Scientist: The target is a periplasmic heavy metal sensor from Chitinophagaceae, possibly a single domain of it: MGFFQKLLGGNKGGGKMADLLQTLITDLNLDQNQVAKLKEAFQSFKQQRQSIKSTGGDRSQIQQARAQMTQQMMGFLNDQQKQIFAANAAKYDGILHQE

The starting binder is this nanobody, numbered sequentially along its chain: QVQLVESGGGLVQAEGSLRLSCLVSGDVPDLLLIGWYRQAPGKQREFVARIILDDFIDYADSVRGRFTISKDNSKKTLYLQMGSLQPEDTAVYYCRLILRGSYWGQGTQVTVSS

Predicted complex (target, then binder):
Amino acid sequence: MGFFQKLLGGNKGGGKMADLLQTLITDLNLDQNQVAKLKEAFQSFKQQRQSIKSTGGDRSQIQQARAQMTQQMMGFLNDQQKQIFAANAAKYDGILHQE
Amino acid sequence: QVQLVESGGGLVQAEGSLRLSCLVSGDVPDLLLIGWYRQAPGKQREFVARIILDDFIDYADSVRGRFTISKDNSKKTLYLQMGSLQPEDTAVYYCRLILRGSYWGQGTQVTVSS
Repeated sequence: MGFFQKLLGGNKGGGKMADLLQTLITDLNLDQNQVAKLKEAFQSFKQQRQSIKSTGGDRSQIQQARAQMTQQMMGFLNDQQKQIFAANAAKYDGILHQE
Repeated sequence: QVQLVESGGGLVQAEGSLRLSCLVSGDVPDLLLIGWYRQAPGKQREFVARIILDDFIDYADSVRGRFTISKDNSKKTLYLQMGSLQPEDTAVYYCRLILRGSYWGQGTQVTVSS
């Protein structure tokens, strides 16, 4: 089993992603069009994750799907938002790796 | 200009039910990141429930199974169906929309008597 009880949200996989998405929208001050594009990127990630899980894929494939979502996001952020994202990258990784 | 107005609060006996509404007015085509918070007297405002990007519905542990969040984008209205209410649910309930910052309503009082 290998749970680390000090990690928040260990059994809340959807909760971790929901926290990340809310944190990104808030930190980057996304407008309505950017939030809609973030929704599209997340839908694509969700479809990839489902396909990977249904074919017995591993964790590295899930990590690649998350990296693709991040690259899609870079496509609609402006330069200031990209700087904020880069400055907070450890925070965002921390949210996803809370267990 | 975006405004949020909560309604549906009131006095209800323990184990009772209430349905809260939050009407969003202004140029907001879709309620993509919206939720409920509450503040009891002398306490900090706390998370209750949220809908994120139409894909996630999250609840605070204290209300999970008793409260249901939903929305109607065509009416620009967020709902909170509250069941099995207890005195500790007594608070001012606020809706919050996150879009280019945060918008908060003025709140609606919920009082649960024993």

Colleague: Every structure and binding outcome here is a computed prediction, with no measurement behind it.

Scientist: Should I prioritize the nanobody mutant with p.Arg50Tyr and p.Leu99Thr?

Colleague: No, predicted binding falls far below the starting design, our reference. Arg50 in CDR2 forms a salt bridge with target Asp19 and a hydrogen bond to target Gln22, while Leu99 in CDR3 rests against target Asp31 and Gln32. Tyrosine removes a charge and threonine trims a greasy surface, but the mutant has no reliable pose, and either could be responsible.

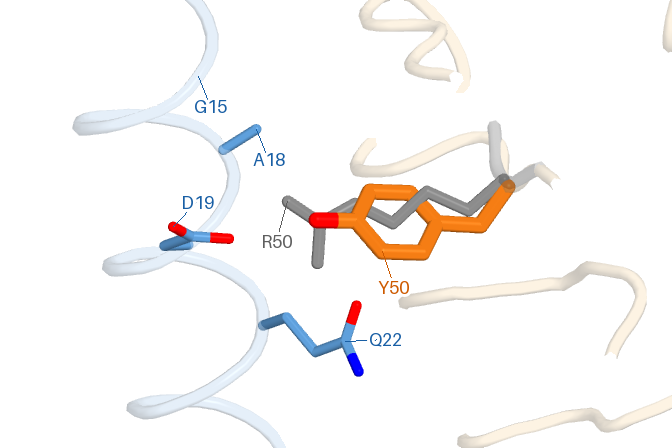
Binder p.Arg50Tyr overlaid on the reference pose near target Asp19 and Gln22, with the old side chain gray, the new one orange and target residues blue. These views use one predicted model apiece and draw its polar contacts as dashes; the text follows the consensus of the predictions, so the two can differ.

Scientist: Tell me if p.Leu53Arg compromises binding.

Colleague: Yes, severely, in the prediction. Leu53 in CDR2 nestles against target Leu21, Leu38 and Lys39. Arginine would put a positive charge among those leucines and beside a lysine, which may explain why no convincing complex emerges.

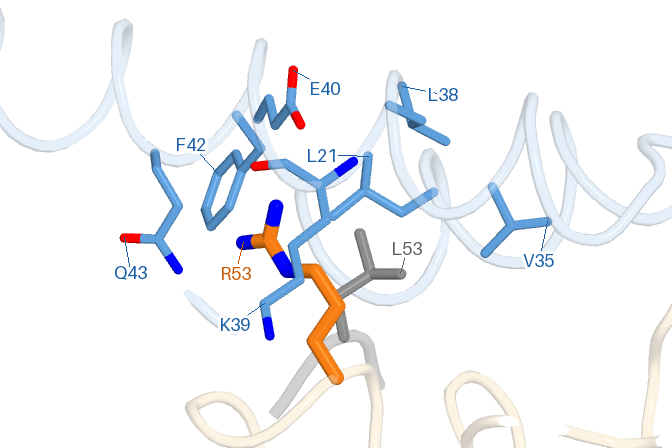
Binder p.Leu53Arg overlaid on the reference pose near target Leu21, Leu38 and Lys39.

Scientist: Does p.Arg100Phe render the nanobody less effective?

Colleague: Yes, it is predicted to be far less effective. Arg100 in CDR3 lies against target Asp31, and its backbone hydrogen-bonds to that of target Leu30. Phenylalanine could keep the backbone bond in principle, but a nonpolar ring may be a poor neighbor for the aspartate. The mutant's placement is uncertain.

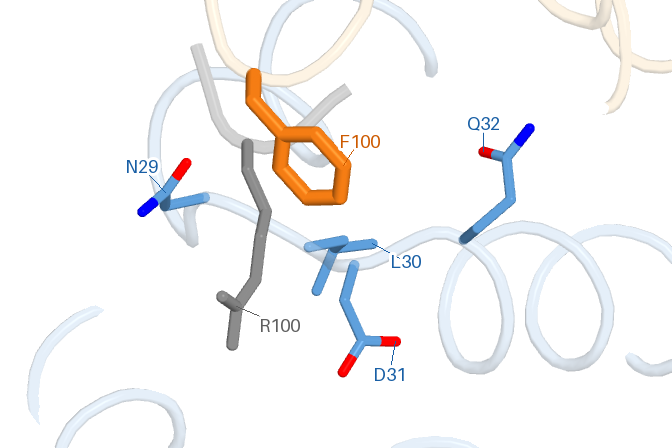
Binder p.Arg100Phe beside target Leu30 and Asp31.

Scientist: Claim: the mutant with p.Asp30Gly and p.Arg96Gln binds better than the reference. Agree or disagree?

Colleague: Disagree; its modelled binding is much worse. Asp30 in CDR1 makes a backbone hydrogen bond with target Gln32, and Arg96 in CDR3 only grazes target Gln22. Glycine could loosen its loop, and glutamine removes a charge, but with both changed and no dependable pose, the cause stays open.

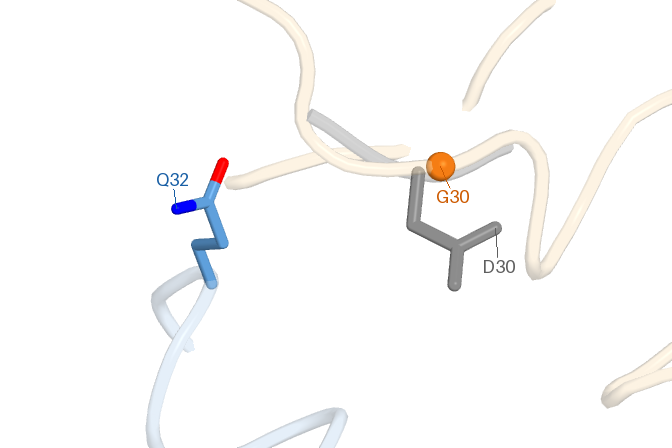
Binder p.Asp30Gly near target Gln32.

Scientist: Is p.Arg50Lys one to prioritize?

Colleague: No, predicted binding drops sharply, leaving no trustworthy pose. Lysine keeps the charge but lacks arginine's broad, flat guanidinium group. I infer that engaging target Asp19 and Gln22 together takes that shape as well as the charge.

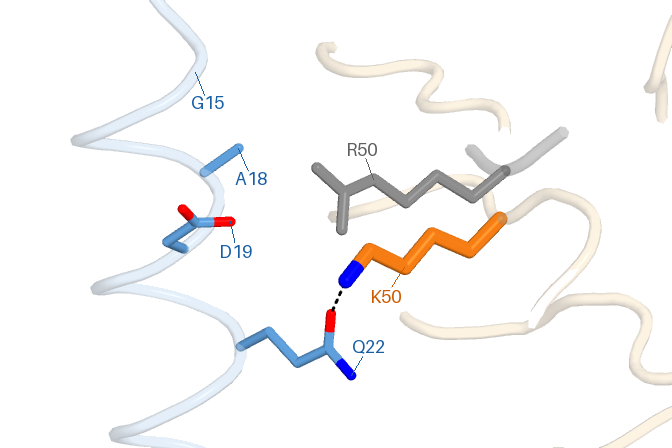
Binder p.Arg50Lys beside target Asp19 and Gln22.

Scientist: Tell me if p.Asp30Ser with p.Gly101Lys compromises binding.

Colleague: Yes, predicted binding suffers badly. In the reference, Asp30 and CDR3's Gly101 make backbone hydrogen bonds with target Gln32 and Asn29, respectively. Lysine might crowd a spot suited to glycine, but the mutant cannot be placed reliably, and neither substitution is tested alone.

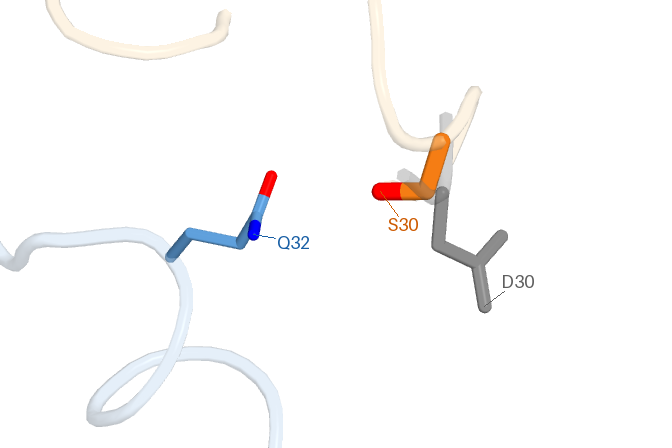
Binder p.Asp30Ser near target Gln32.

Scientist: Does p.Ile98Leu make the binder less effective?

Colleague: Yes, much less, as modelled. Ile98 in CDR3 leans on target Gln22. Leucine is the same size but branches farther from the backbone, so shape may matter here. Without a credible pose, the contacts can't settle it.

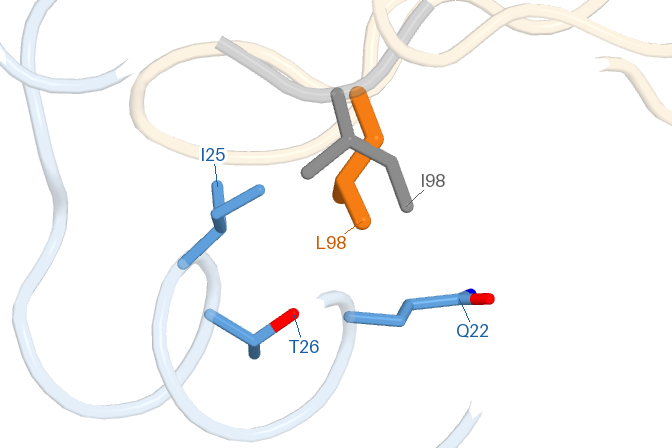
Binder p.Ile98Leu near target Gln22, Ile25 and Thr26.

Scientist: Claim: p.Pro29Asn improves on the reference. Agree or disagree?

Colleague: Agree, it is predicted to bind better and becomes the reference. Pro29 in CDR1 simply rests on target Gln32, whereas asparagine also hydrogen-bonds to it, through both backbone and side chain. Binder Asp27 gains a backbone bond to that glutamine as Asp30 loses its own. Replacing proline frees a backbone NH and relaxes the loop, which probably helps it meet this polar residue.

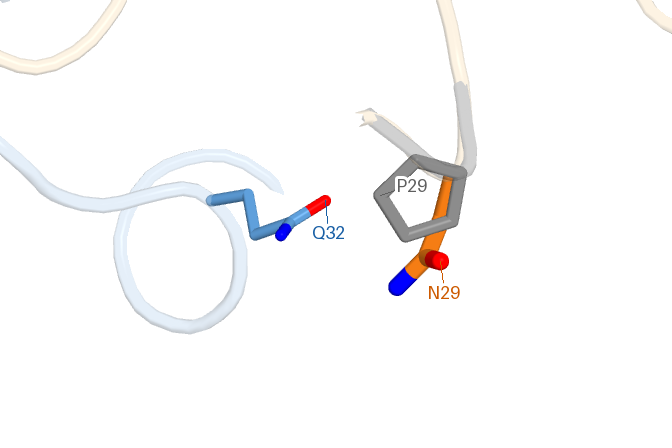
Binder p.Pro29Asn at target Gln32, with the old binder overlaid on the new pose.

Scientist: Should I prioritize p.Phe56Met together with p.Leu99Val?

Colleague: Yes, predicted binding rises, and both carry forward into the reference. Met56 in CDR2 keeps phenylalanine's contacts with target Met17, Ala18 and Phe42 but gives up Gly14 and Leu21. Val99 still sits against target Asp31 and Gln32. Elsewhere, binder Leu53 reaches target Phe42, and binder Asp55 loses its hydrogen bond to target Gln43. Slimmer hydrophobic side chains may let the loops settle better, though neither substitution can take the credit alone.

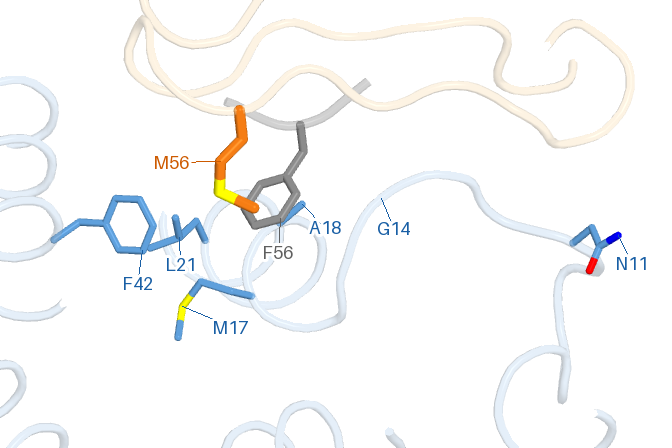
Binder p.Phe56Met near target Met17, Ala18, Leu21 and Phe42.

Scientist: Tell me whether p.Leu32Ile compromises binding.

Colleague: Yes, the predicted loss is large. Leu32 in CDR1 covers target Val35 and Ala36, while isoleucine reaches only Val35. Binder Asp55 also stops packing against target Phe42 and Lys46, so branching nearer the backbone may shift the fit beyond this one site.

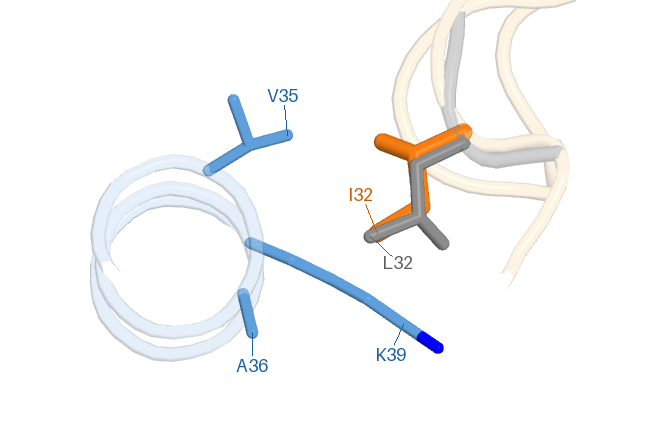
Binder p.Leu32Ile beside target Val35 and Ala36.

Scientist: Does p.Leu33Val render it less effective?

Colleague: No, it is predicted to be more effective, and this mutant is now the reference. Leu33 in CDR1 touches target Gln22 and Ile25; valine keeps only Ile25. Binder Ile52 moves onto target Gln22 and away from Ala18 and Leu21. The shorter side chain may make room for a better arrangement around that glutamine.

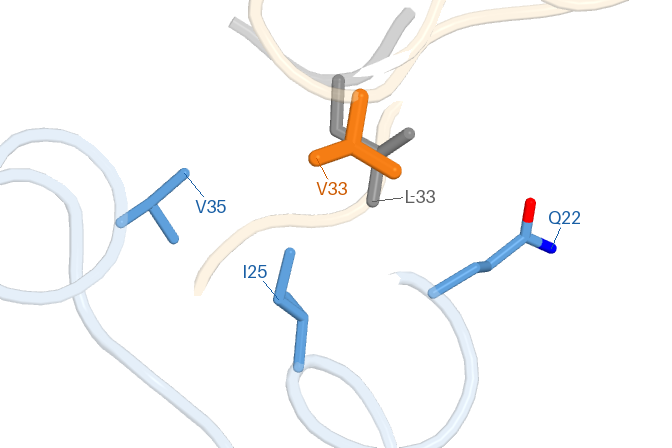
Binder p.Leu33Val near target Gln22 and Ile25.

Scientist: Claim: p.Arg50Ala gives a better binder. Agree or disagree?

Colleague: Disagree; predicted binding is far worse, with no well-defined pose. Alanine can supply neither the salt bridge to target Asp19 nor the hydrogen bond to target Gln22. Alongside the lysine result, that suggests a need for arginine itself.

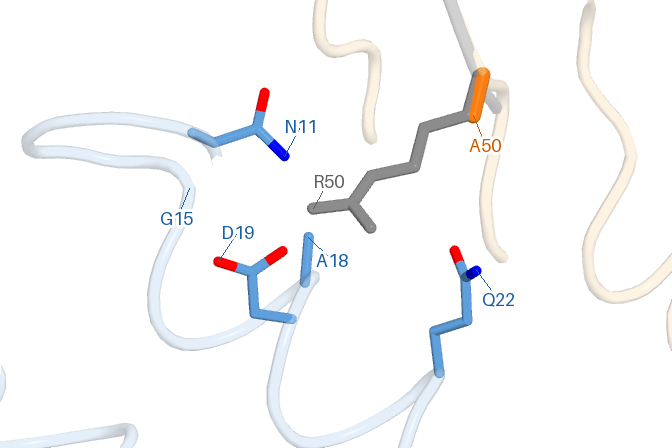
Binder p.Arg50Ala overlaid on the reference pose near target Ala18, Asp19 and Gln22.

Scientist: Should p.Asp54Asn be a priority?

Colleague: No, computed binding falls. Asp54 in CDR2 forms a salt bridge with target Lys39, which the neutral asparagine merely brushes. Binder Met56 picks up target Leu21, apparently too little to compensate. Since the two side chains are so alike in shape, charge is the likely difference.

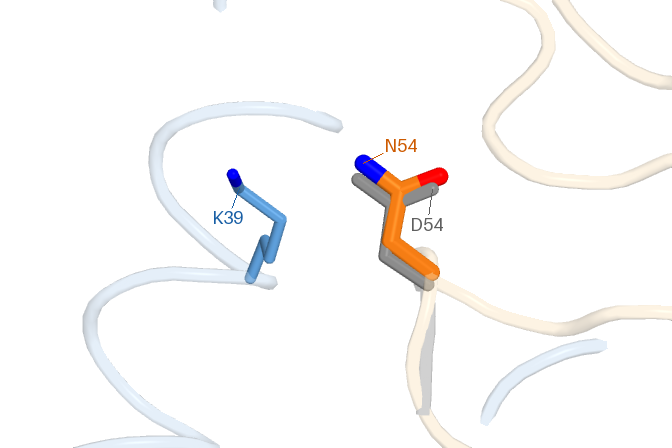
Binder p.Asp54Asn beside target Lys39.

Scientist: Tell me if p.Asp58Glu compromises binding.

Colleague: Yes, heavily, according to the prediction, and the pose becomes unreliable. Asp58 in CDR2 makes only glancing contact with target Gly15 and Ala18. Glutamate keeps the charge and adds a little length, so the contacts don't explain a loss this large.

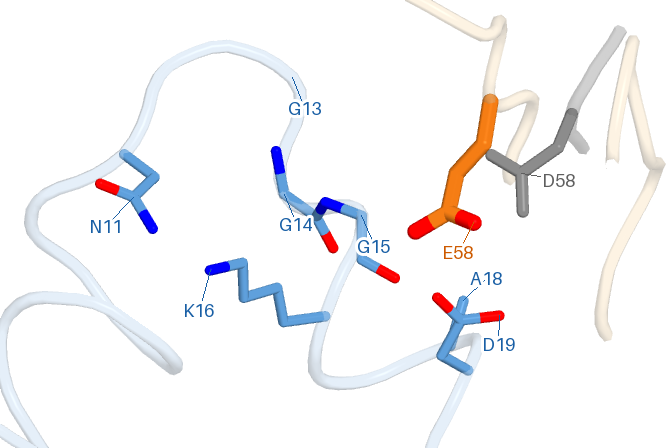
Binder p.Asp58Glu near target Gly15, Ala18 and Asp19.

Scientist: Does p.Ile52Thr leave the nanobody less effective?

Colleague: Yes, far less in the model, which finds no secure placement. Ile52 in CDR2 lies against target Gln22. Threonine is similarly branched but smaller and polar, so the position probably needs hydrophobic bulk, even beside a polar partner.

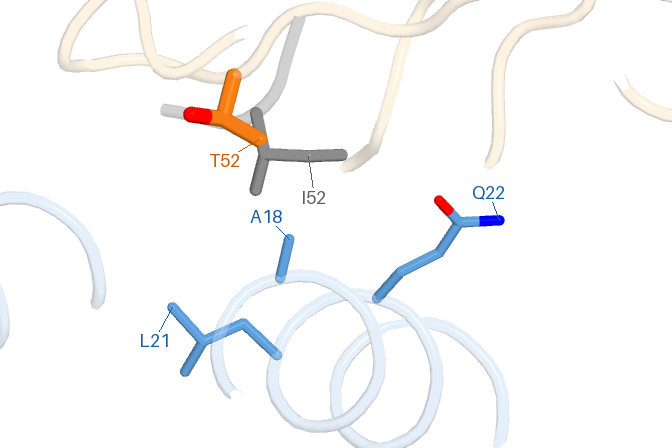
Binder p.Ile52Thr overlaid on the reference pose near target Ala18, Leu21 and Gln22.

Scientist: Claim: p.Asn29Lys outperforms the reference. Agree or disagree?

Colleague: Disagree; predicted binding is about equal, so asparagine stays. Lysine loses the side-chain hydrogen bond to target Gln32 but keeps the backbone one. That suggests the earlier gain owes more to removing proline than to asparagine's amide.

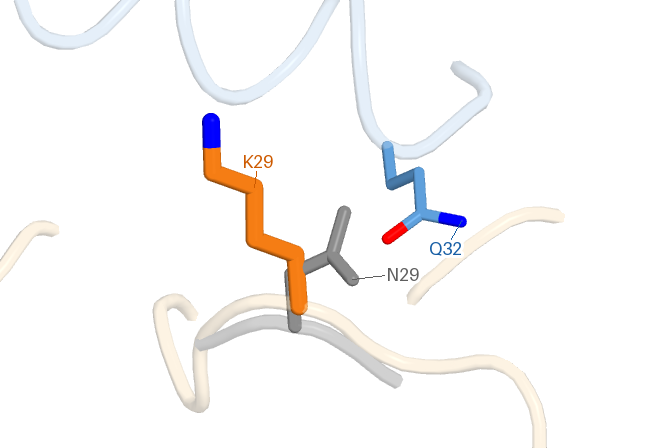
Binder p.Asn29Lys beside target Gln32.

Scientist: Should I prioritize p.Arg100His?

Colleague: No particular reason to; predicted binding is essentially unchanged, and arginine stays. In this reference Arg100 has a salt bridge with target Asp31. Histidine loses it but still lies against that aspartate and keeps the backbone bond to target Leu30, while binder Met56 gains target Gly14. The bridge looks dispensable. Histidine's polarity may explain why it fares better than phenylalanine, though they start from different references.

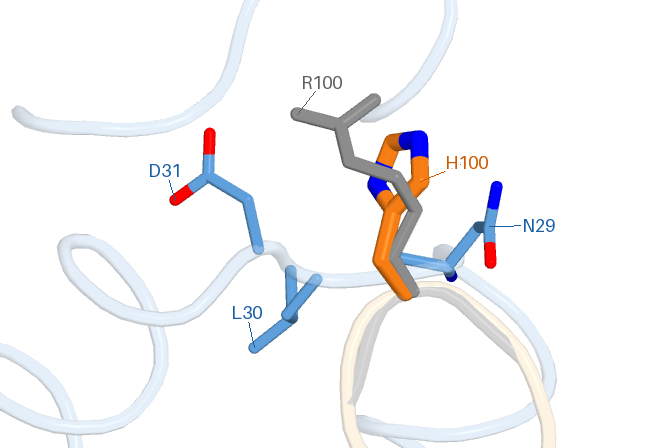
Binder p.Arg100His beside target Leu30 and Asp31.

Scientist: Tell me if p.Ile98Leu compromises binding in the current reference.

Colleague: Yes, predicted binding is weaker, though the drop is smaller than before. Leucine keeps target Gln22 and adds Ile25, but binder Arg50 no longer packs against target Asp19, and binder Ile52 leaves target Gln22. The new contact seems to come at the expense of the surrounding fit.

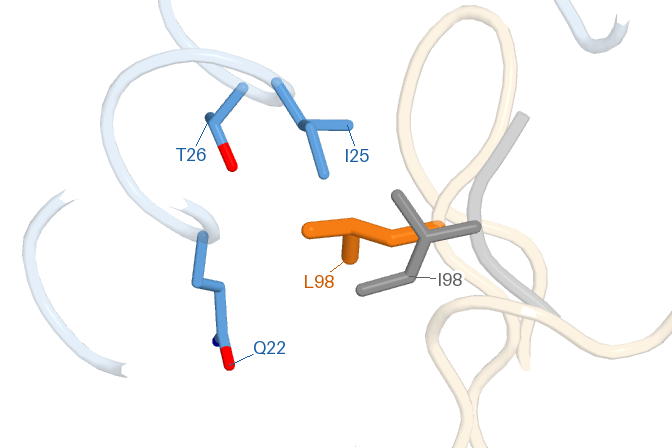
Binder p.Ile98Leu near target Gln22 and Ile25.

Scientist: Does p.Asp58Ser render the binder less effective?

Colleague: Yes, it is predicted to be less effective. Serine only skims target Gly13, Gly14 and Ala18. Binder Met56 gains target Leu21, while binder Arg50 loses its packing against target Asp19. With glutamate also unfavorable, aspartate's length and charge together may help position Arg50, but that is an inference.

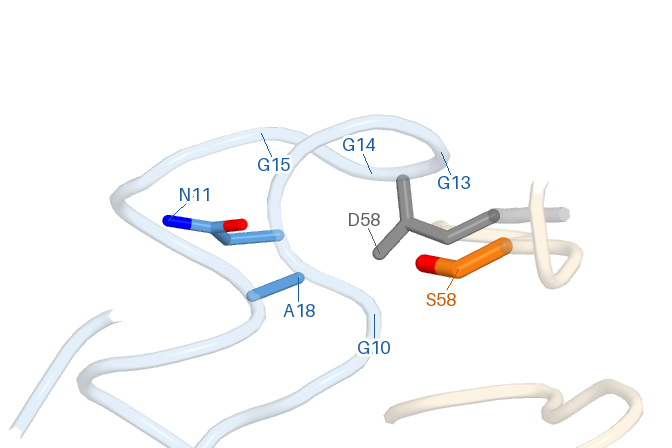
Binder p.Asp58Ser near target Gly13, Gly14 and Ala18.

Scientist: Which design comes out best overall?

Colleague: The one carrying p.Pro29Asn, p.Leu33Val, p.Phe56Met and p.Leu99Val. It is predicted to bind far better than the start, with a confidently modelled interface. Its sequence is: QVQLVESGGGLVQAEGSLRLSCLVSGDVNDLLVIGWYRQAPGKQREFVARIILDDMIDYADSVRGRFTISKDNSKKTLYLQMGSLQPEDTAVYYCRLIVRGSYWGQGTQVTVSS

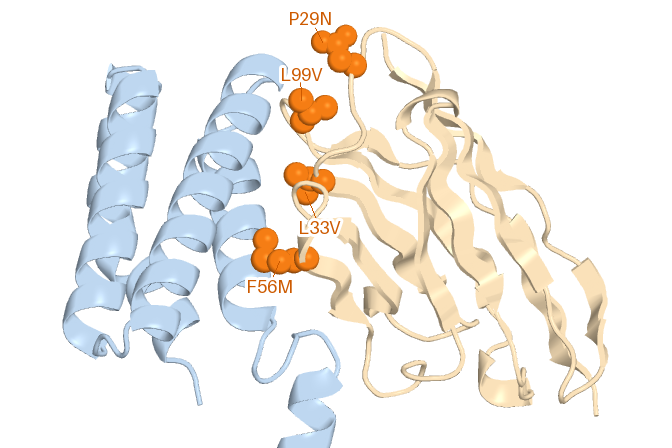
The final complex, with the target pale blue, the binder pale orange and the side chains that differ from the start as orange spheres.

Scientist: So what does this target want from a binder?

Colleague: The predictions favor matched charges around closely fitted hydrophobic side chains. Binder Arg50 pairs with target Asp19 and Gln22, and binder Asp54 with target Lys39. Binder Asp55 also pairs with target Lys46, though it is never varied.

For packing, they favor binder Leu32 on target Val35 and Ala36, the smaller Val33 on target Ile25, and Leu53 against target Leu38, Lys39 and Phe42. Binder Ile52 and Ile98 meet target Gln22, which also hydrogen-bonds to the framework's Tyr37. Binder Met56, on target Met17, Ala18 and Phe42, and Val99, on target Asp31 and Gln32, are supported only as a pair.

Along target Asn29 to Gln32, backbone hydrogen bonds from binder positions 27, 29, 100 and 101 seem to matter more than particular side chains. Asparagine or lysine serves at 29, and arginine or histidine at 100.

The predictions argue against proline at binder position 29, arginine at 53, threonine at 52, phenylalanine at 100, and neutralizing Asp54 or replacing Arg50 or Asp58. Even swapping leucine and isoleucine at 32 or 98 lowers predicted binding, so a conservative substitution is not automatically a safe one here.